Scientist: What is the target, and where does the antibody sit?

Colleague: It is an ASCH domain-containing protein from Acinetobacter. The site is mostly loops and helices, mixing lysines with polar, acidic and aromatic side chains. Every structure and outcome here is predicted, not measured.

Scientist: I number sequentially along each chain.

The target is: MNIVLSIKPQFTNLILDGSKTIEMRTKIGKNFINGATIIIYSSTPIKAIVATAKINQIQILKKNEITEEHLKKICISEQYFNDYMQEKENCYLIEIKHVKKLDTPLYLKDLRKLGFTAPQSFCYAKECVQNLIDRQL

The starting Fv is: VH: EVQLVESGGGLVQPGGSLRLSCAASGYTFSDYTMNWVRQAPGKGLEWMGWISSDGDDTIYADSVKGRFTFSLDTSKSTAYLQMNSLRAEDTAVYYCARLDDGDYLDYWGQGTLVTVSS VL: DIQMTQSPSSLSASVGDRVTITCKASQNIDYGLAWYQQKPGKAPKALIYSGYYLQSGVPYRFSGSGSGTDFTLTISSLQPEDFATYYCQQYFYRRHTFGQGTKVEIK

Predicted complex (target, then binder):
């Protein structure tokens, strides 16, 4: 089951240029497994699917186990991390690989015609969305 | 038309409790995070926190943490704000506001006044 | 916590004036800033999101600019209905912060 991840545009740009290799979440779904396909949705103001990637591995770490090296690969400041993890004890570090940029972004206005709703955090991709992505390959 | 309607405001004594409702219509309730914002008389806007559309994730501002609780009833398209241990400084107009694509507050309710006074 | 500081706290202007309001963030918030208009006794209304995108139905005399820490709301030719209080808000972090507001009054 392919996973649509909603990610802010500055972080999707860092994924695309190779600087960001880890996506951090406090919550994931049951289908977040090694080798799963990630469909990267760049949120407002871009509002488009811009890339795909694969999950290389997922680490579950306590807040106090996060190092400067982790923050570098996640591409967030300590301030951002502390805000994100407020009242949270654990996080999931989703290491990504094989990032493939789409030639043409799939914009939300067009995806809505297929019944797609932009997720707040993540959702699972329907076949119609996957077919549009496959045409870009 | 997106509409948010707050209700349940009124006069309450210090130390009391009150539950506010935010009835939503004109959109798919389960697609959007709900925020609570308050405004004391003559003062600016104060962000109070949010609750995710599935109810599983919440953030509270420090000023209300531990005393206020957000919840949802998806079957009624309604968000709730439970206020306990109320103080005089909690006197304000309370707004619910919808988070667009997880970013900014695109639609607001009209507000409901809560007065905390002896 | 991210602090949002608006300048000025209030201003007096005439219909037709160009009005500029600034908002400064204590940390880099990229483009994660919105502007709201609030008239007395009414709920706030969104004007600008992502620093410079106009919300649907907002007149083109409103514009936003800036990124990072310094943001500006401009009203190119003030109209009678624009006398209100304006708030900026950062939403780059999960914990949101409003500026203290700028009251725009008739001169």
């Amino acid at each position: 089951m392919n996973i649509v991840l909603s990610i802010k545009p500055q972080f999707t740009n860092l994924i695309l240029d190779g600087s960001k290799t880890i996506e951090m979440r406090t919550k994931i779904g049951k289908n977040f497994i090694n080798g799963a396909t990630i469909i990267i949705y760049s949120s407002t103001p871009i509002k488009a699917i811009v890339a795909t990637a694969k999950i290389n591995q997922i680490q579950i770490l306590k807040k106090n186990e996060i190092t400067e090296e982790h923050l570098k690969k996640i591409c967030i400041s300590e301030q951002y991390f502390n805000d994100y993890m407020q009242e949270k004890e654990n996080c999931y570090l989703i290491e990504i690989k094989h990032v493939k940029k789409l030639d043409t972004p799939l914009y939300l206005k067009d995806l809505r015609k297929l019944g797609f709703t932009a997720p707040q955090s993540f959702c699972y991709a329907k076949e119609c969305v996957q077919n549009l992505i496959d045409r870009q390959l | 038309e997106v509409q948010l309607v707050e209700s349940g405001g009124g006069l309450v004594q210090p130390g009391g409790s009150l539950r506010l409702s935010c009835a939503a219509s004109g959109y798919t309730f389960s697609d959007y995070t709900m925020n609570w914002v308050r405004q004391a008389p003559g003062k600016g806007l104060e962000w109070m926190g949010w609750i995710s559309s599935d109810g599983d994730d919440t953030i509270y501002a420090d000023s209300v943490k531990g005393r206020f609780t957000f919840s949802l009833d998806t079957s009624k398209s309604t968000a709730y704000l439970q206020m306990n241990s109320l103080r005089a400084e909690d006197t304000a107009v309370y707004y619910c506001a919808r988070l667009d694509d997880g970013d900014y507050l695109d639609y607001w309710g009209q507000g409901t006044l809560v007065t905390v006074s002896s | 916590d991210i602090q949002m500081t608006q300048s000025p706290s209030s201003l007096s202007a005439s219909v037709g004036d160009r009005v500029t309001i600034t908002c400064k963030a204590s940390q880099n918030i990229d483009y994660g800033l919105a502007w709201y208009q609030q008239k007395p006794g009414k709920a706030p209304k969104a004007l600008i999101y992502s620093g410079y995108y106009l919300q649907s139905g907002v007149p083109y005399r409103f514009s936003g600019s800036g990124s990072g820490t310094d943001f500006t709301l401009t009203i190119s030719s003030l109209q009678p209905e624009d006398f209100a209080t304006y708030y900026c808000q950062q939403y780059f972090y999960r914990r949101h912060t409003f500026g203290q507001g700028t009251k725009v009054e008739i001169k």

What happens with heavy-chain D101R and light-chain Y53H?

Colleague: They are predicted to weaken binding greatly. Heavy-chain D101 in CDR-H3 hydrogen-bonds to the side chain and backbone of target T44, while light-chain Y53 in CDR-L2 rests against target P45. Arginine removes the acceptor and histidine shrinks the ring. With no reliable model of the new complex, either could be responsible. The starting design remains our reference.

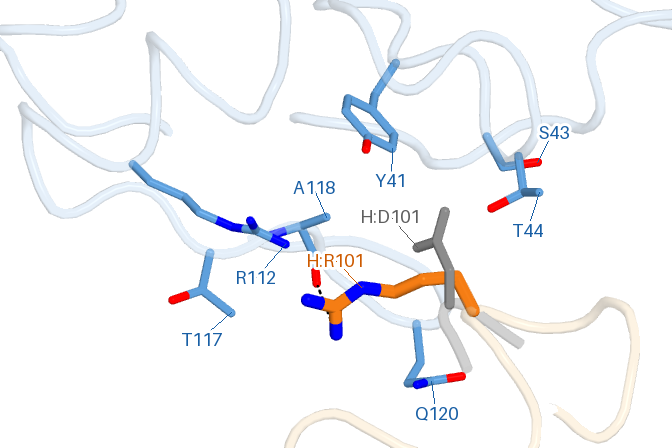
Heavy-chain D101R, old side chain gray and new orange, with target residues including Y41, S43 and T44 in blue. Dashes in these pictures mark polar contacts in a single prediction; the text goes by what most predictions agree on, which may be fewer bonds.

Scientist: And heavy-chain D101E with light-chain R94L?

Colleague: That pair is expected to reduce affinity sharply, and its placement is uncertain. Glutamate keeps the charge but may overshoot target T44. In CDR-L3, leucine cannot make arginine's hydrogen bond to the backbone of target Y84. This design cannot separate the two effects.

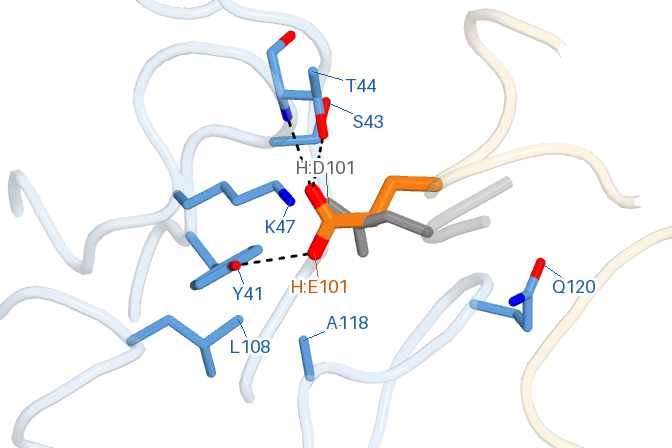
Heavy-chain D101E near target Y41, T44 and K47.

Scientist: What about light-chain Y93S and R94I?

Colleague: They are predicted to destabilize the complex severely, leaving no dependable structure. Light-chain Y93 lies against target Q79, Y80 and D83, a helical surface that serine is probably too small to cover. Isoleucine also removes the neighboring arginine's hydrogen-bonding group.

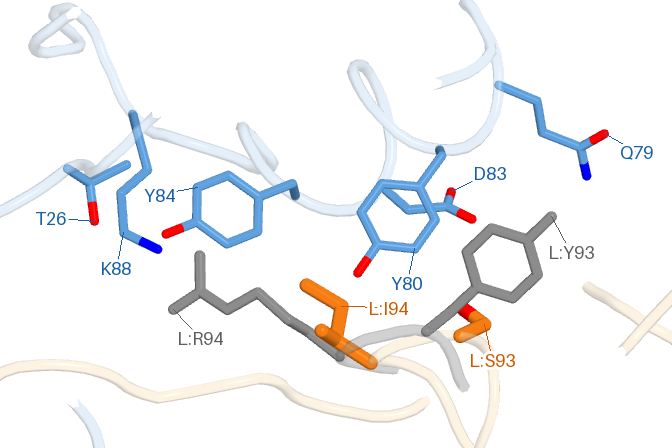
Light-chain Y93S and R94I beside target Q79, Y80, D83 and Y84.

Scientist: How do heavy-chain D31K and light-chain Y93H fare?

Colleague: They are predicted to be very harmful. Heavy-chain D31 in CDR-H1 touches target T117 and bonds through its backbone to target Q120. Lysine reverses its charge, while histidine offers the target helix a smaller, more polar ring. Both are plausible costs, but the new contacts cannot be trusted.

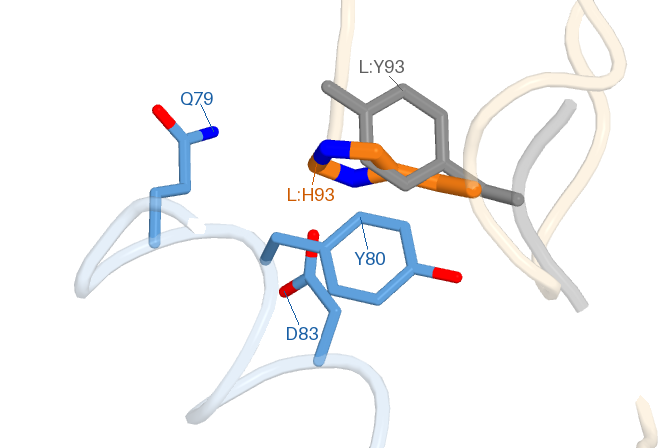
Light-chain Y93H with target Q79, Y80 and D83.

Scientist: What does heavy-chain T33N do?

Colleague: It is predicted to strengthen binding greatly, and this design becomes the reference. The CDR-H1 threonine hydrogen-bonds to target Q120, whereas asparagine nestles against it. Heavy-chain Y104 also gains contact with target T44, and light-chain Y49 with target P45. The single change owns the gain, perhaps by letting the interface settle more closely.

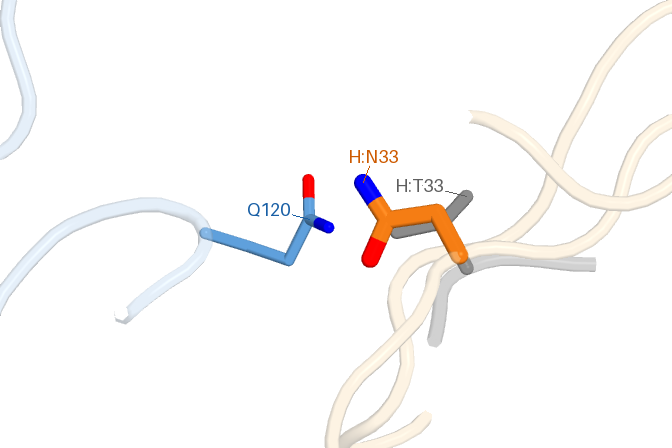
Heavy-chain T33N beside target Q120.

Scientist: And light-chain Y91K with Y93H?

Colleague: Together they are expected to reduce affinity drastically, with no credible bound arrangement. The backbone of light-chain Y91 hydrogen-bonds to target K8, so lysine there may bring like charges together. Histidine again replaces the tyrosine covering target Q79, Y80 and D83.

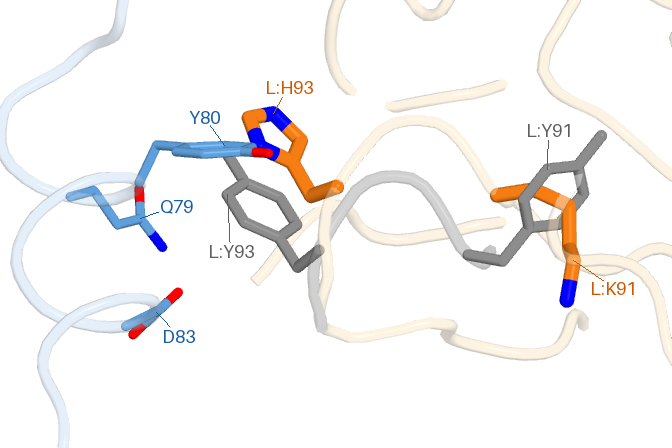
Light-chain Y91K and Y93H with target Q79, Y80 and D83.

Scientist: What about heavy-chain D101T and light-chain Y93G?

Colleague: These are predicted to destabilize the complex greatly. In the reference, heavy-chain D101 hydrogen-bonds to target Y41 and T44 and touches target S43. Threonine may not sustain that network, and glycine removes the light-chain ring entirely. The resulting structure is too uncertain to tell which matters more.

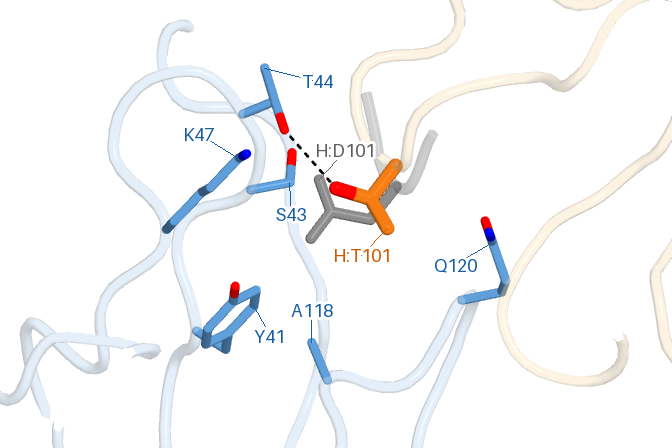
Heavy-chain D101T near target Y41, S43 and T44.

Scientist: How about heavy-chain S53N and light-chain G32D?

Colleague: The pair is predicted to stabilize the complex, and both carry forward. Neither original residue makes a consistent contact. Now heavy-chain N53 in CDR-H2 meets target Q120, while light-chain D32 in CDR-L1 forms a salt bridge with target K8 and a hydrogen bond with target Q10. Light-chain D30 also bonds to that glutamine. These gains apparently outweigh losing heavy-chain D103's salt bridge to target K8 and light-chain R95's contact with target Q86.

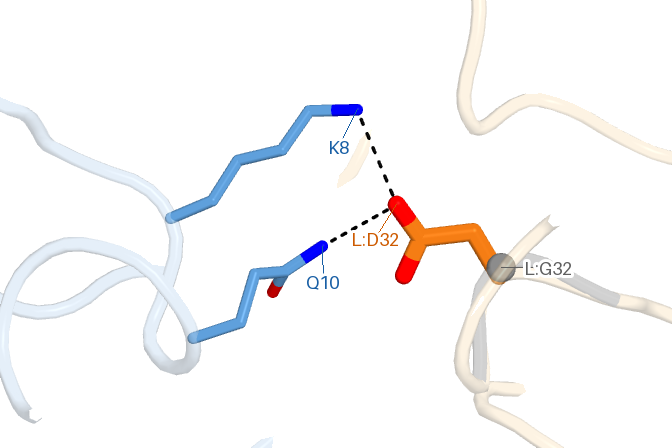
Light-chain G32D with target K8 and Q10.

Scientist: What follows from heavy-chain D103G and light-chain R94L?

Colleague: They are expected to enhance affinity, giving a new reference. Heavy-chain D103 in CDR-H3 now only grazes target K8, so glycine sacrifices little. Light-chain L94 keeps the backbone bond to target D83 and the packing against target Y84. It loses arginine's bond to that tyrosine's backbone, but removes a positive charge near target K88, which may relieve repulsion. Light-chain R95 also regains target Q86. This casts suspicion on heavy-chain D101E in the earlier pairing, although the background differs.

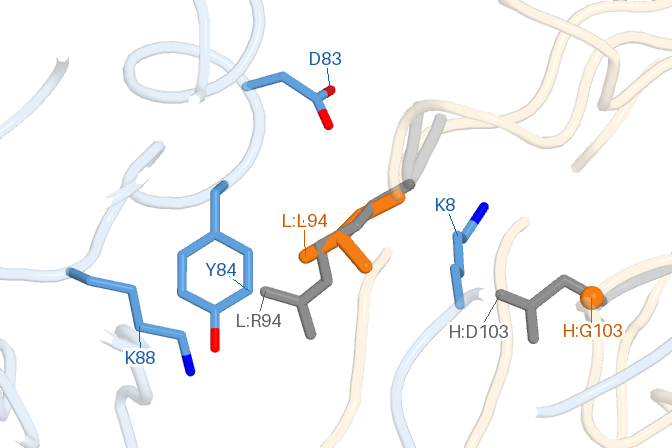
Light-chain R94L and heavy-chain D103G with target K8, D83, Y84 and K88.

Scientist: And heavy-chain L99Q with light-chain Y93F?

Colleague: They are predicted to be harmless but bring no gain, so the reference stands. Either residue at heavy-chain 99 in CDR-H3 only brushes target Q120. Phenylalanine retains tyrosine's contacts with target Q79, Y80 and D83, suggesting that the ring matters more than the hydroxyl. Elsewhere, packing is gained at target P45, while a contact with target T44 and a bond to target K8 are lost.

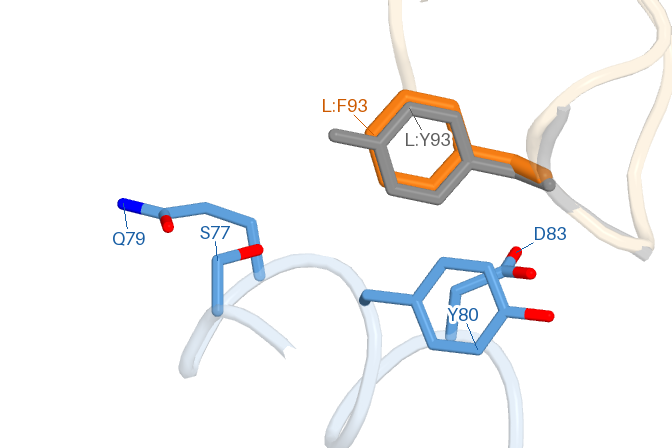
Light-chain Y93F beside target S77, Q79, Y80 and D83.

Scientist: What about light-chain D30Y and Y52S?

Colleague: This combination is predicted to be helpful and joins the reference. In CDR-L1, tyrosine gives up aspartate's hydrogen bond to target Q10 but still lies against it, possibly offering a broader surface. Light-chain 52 in CDR-L2 has no lasting contact either way. Target K8 exchanges a backbone partner, light-chain F92, for heavy-chain G102. The contacts do not clearly explain the gain.

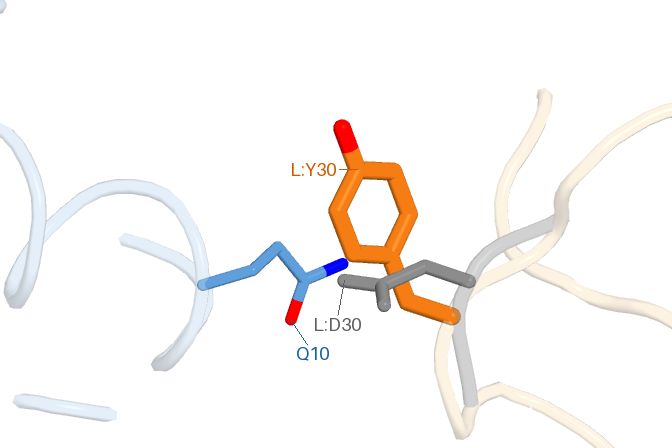
Light-chain D30Y beside target Q10.

Scientist: How do heavy-chain L99F and light-chain S50V compare?

Colleague: They are predicted to weaken binding and are not kept. Valine in CDR-L2 touches target T44 as well as serine's partner, target P45, while phenylalanine still hardly reaches target Q120. However, heavy-chain N33 loses a hydrogen bond that it makes to target Q120 in the current reference, which may cost more than the added packing returns.

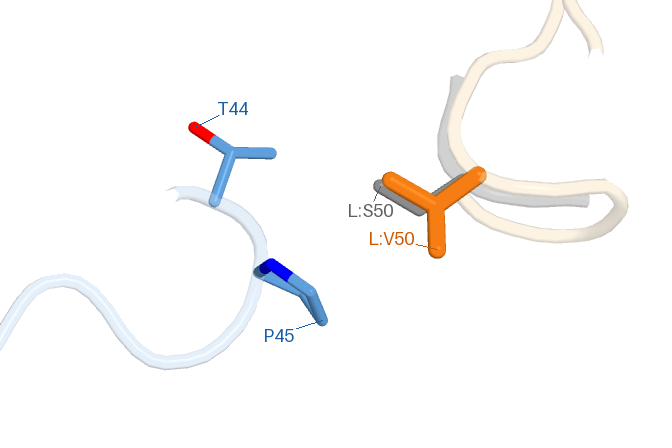
Light-chain S50V with target T44 and P45.

Scientist: And light-chain Y49H with R95T?

Colleague: Predicted affinity stays about level, so neither is adopted. Histidine at this framework position adds target P45 to the existing contact with target T44. Threonine in CDR-L3 keeps the backbone bond to target D83 and replaces arginine's packing against target Q86 with hydrogen bonds to both. Those bonds may merely repay the cost of displacing water.

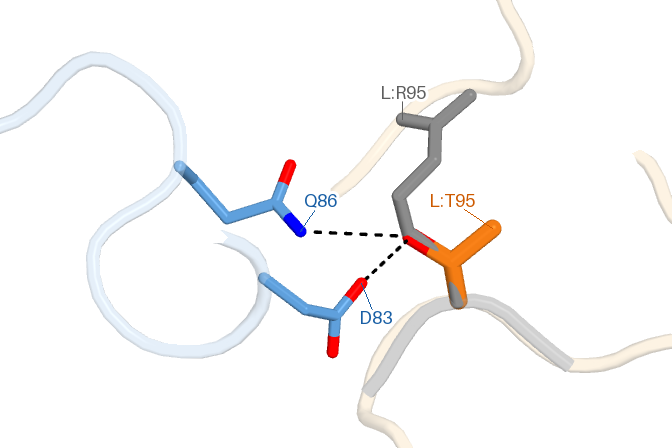
Light-chain R95T with target D83 and Q86.

Scientist: What does light-chain L94H do?

Colleague: It is predicted to be harmless, and the reference keeps leucine. Both residues bond through their backbone to target D83 and lean against target Y84, so the position seems to accept different side chains that preserve these contacts.

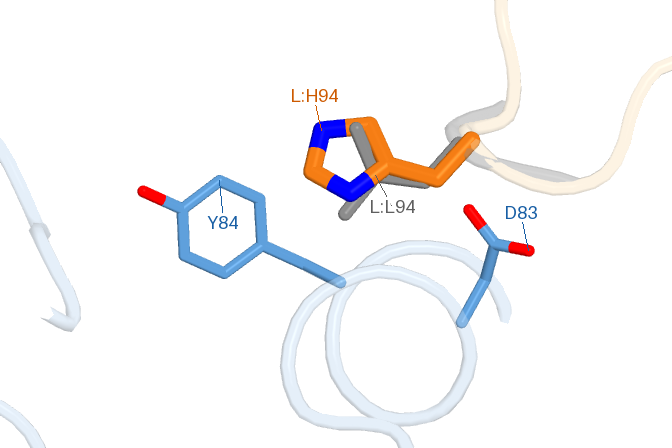
Light-chain L94H beside target D83 and Y84.

Scientist: And heavy-chain D101Y?

Colleague: It is expected to leave affinity about the same, and is not retained. Aspartate's bonds to target Y41 and T44 give way to packing against target S6, I7, K8, S43 and Q120, plus a backbone bond to that glutamine. Heavy-chain D100 also switches from target T44 and K47 to target Q120. Broad aromatic contact apparently compensates for the lost polar network.

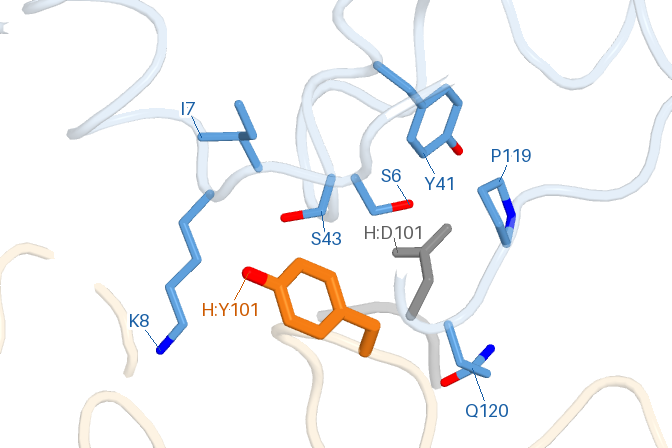
Heavy-chain D101Y among target S6, I7, K8, S43 and Q120.

Scientist: Which design is best overall?

Colleague: The one combining heavy-chain T33N, S53N and D103G with light-chain D30Y, G32D, Y52S and R94L. These changes are predicted to strengthen binding greatly over the start, with a confidently modelled interface.

Its sequence is: VH: EVQLVESGGGLVQPGGSLRLSCAASGYTFSDYNMNWVRQAPGKGLEWMGWISNDGDDTIYADSVKGRFTFSLDTSKSTAYLQMNSLRAEDTAVYYCARLDDGGYLDYWGQGTLVTVSS VL: DIQMTQSPSSLSASVGDRVTITCKASQNIYYDLAWYQQKPGKAPKALIYSGSYLQSGVPYRFSGSGSGTDFTLTISSLQPEDFATYYCQQYFYLRHTFGQGTKVEIK

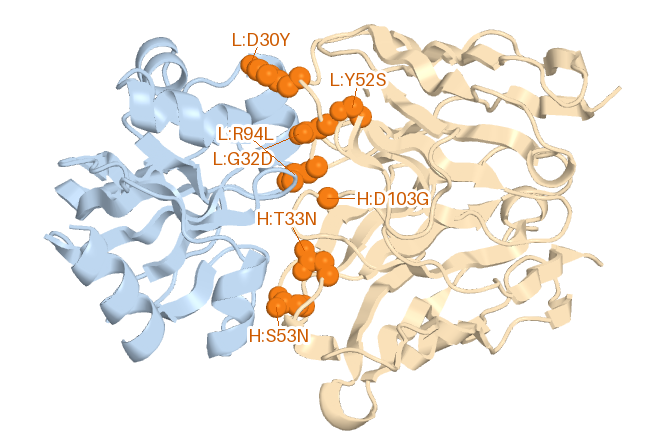
The whole final complex, target pale blue and binder pale orange, with side chains that differ from the start as orange spheres.

Scientist: So what does this target want from a binder?

Colleague: The predictions favor acids facing its lysines: heavy-chain D54 and D56 at target K27, heavy-chain D57 at target K88, heavy-chain D100 at target K47, and light-chain D32 at target K8. The heavy-chain pairings rest on modelled contacts alone. Asparagine at heavy-chain 33, against target Q120, has the clearest individual support.

They also favor tyrosine or phenylalanine at light-chain 93, leucine or histidine at light-chain 94, and either aspartate's hydrogen bonds or tyrosine's packing at heavy-chain 101. They disfavor small residues or histidine at light-chain 93, arginine, glutamate or threonine at heavy-chain 101, positive charge near target K8 or K88, and packing gained at the expense of the bond to target Q120. Each of those cautions is inferred from paired changes.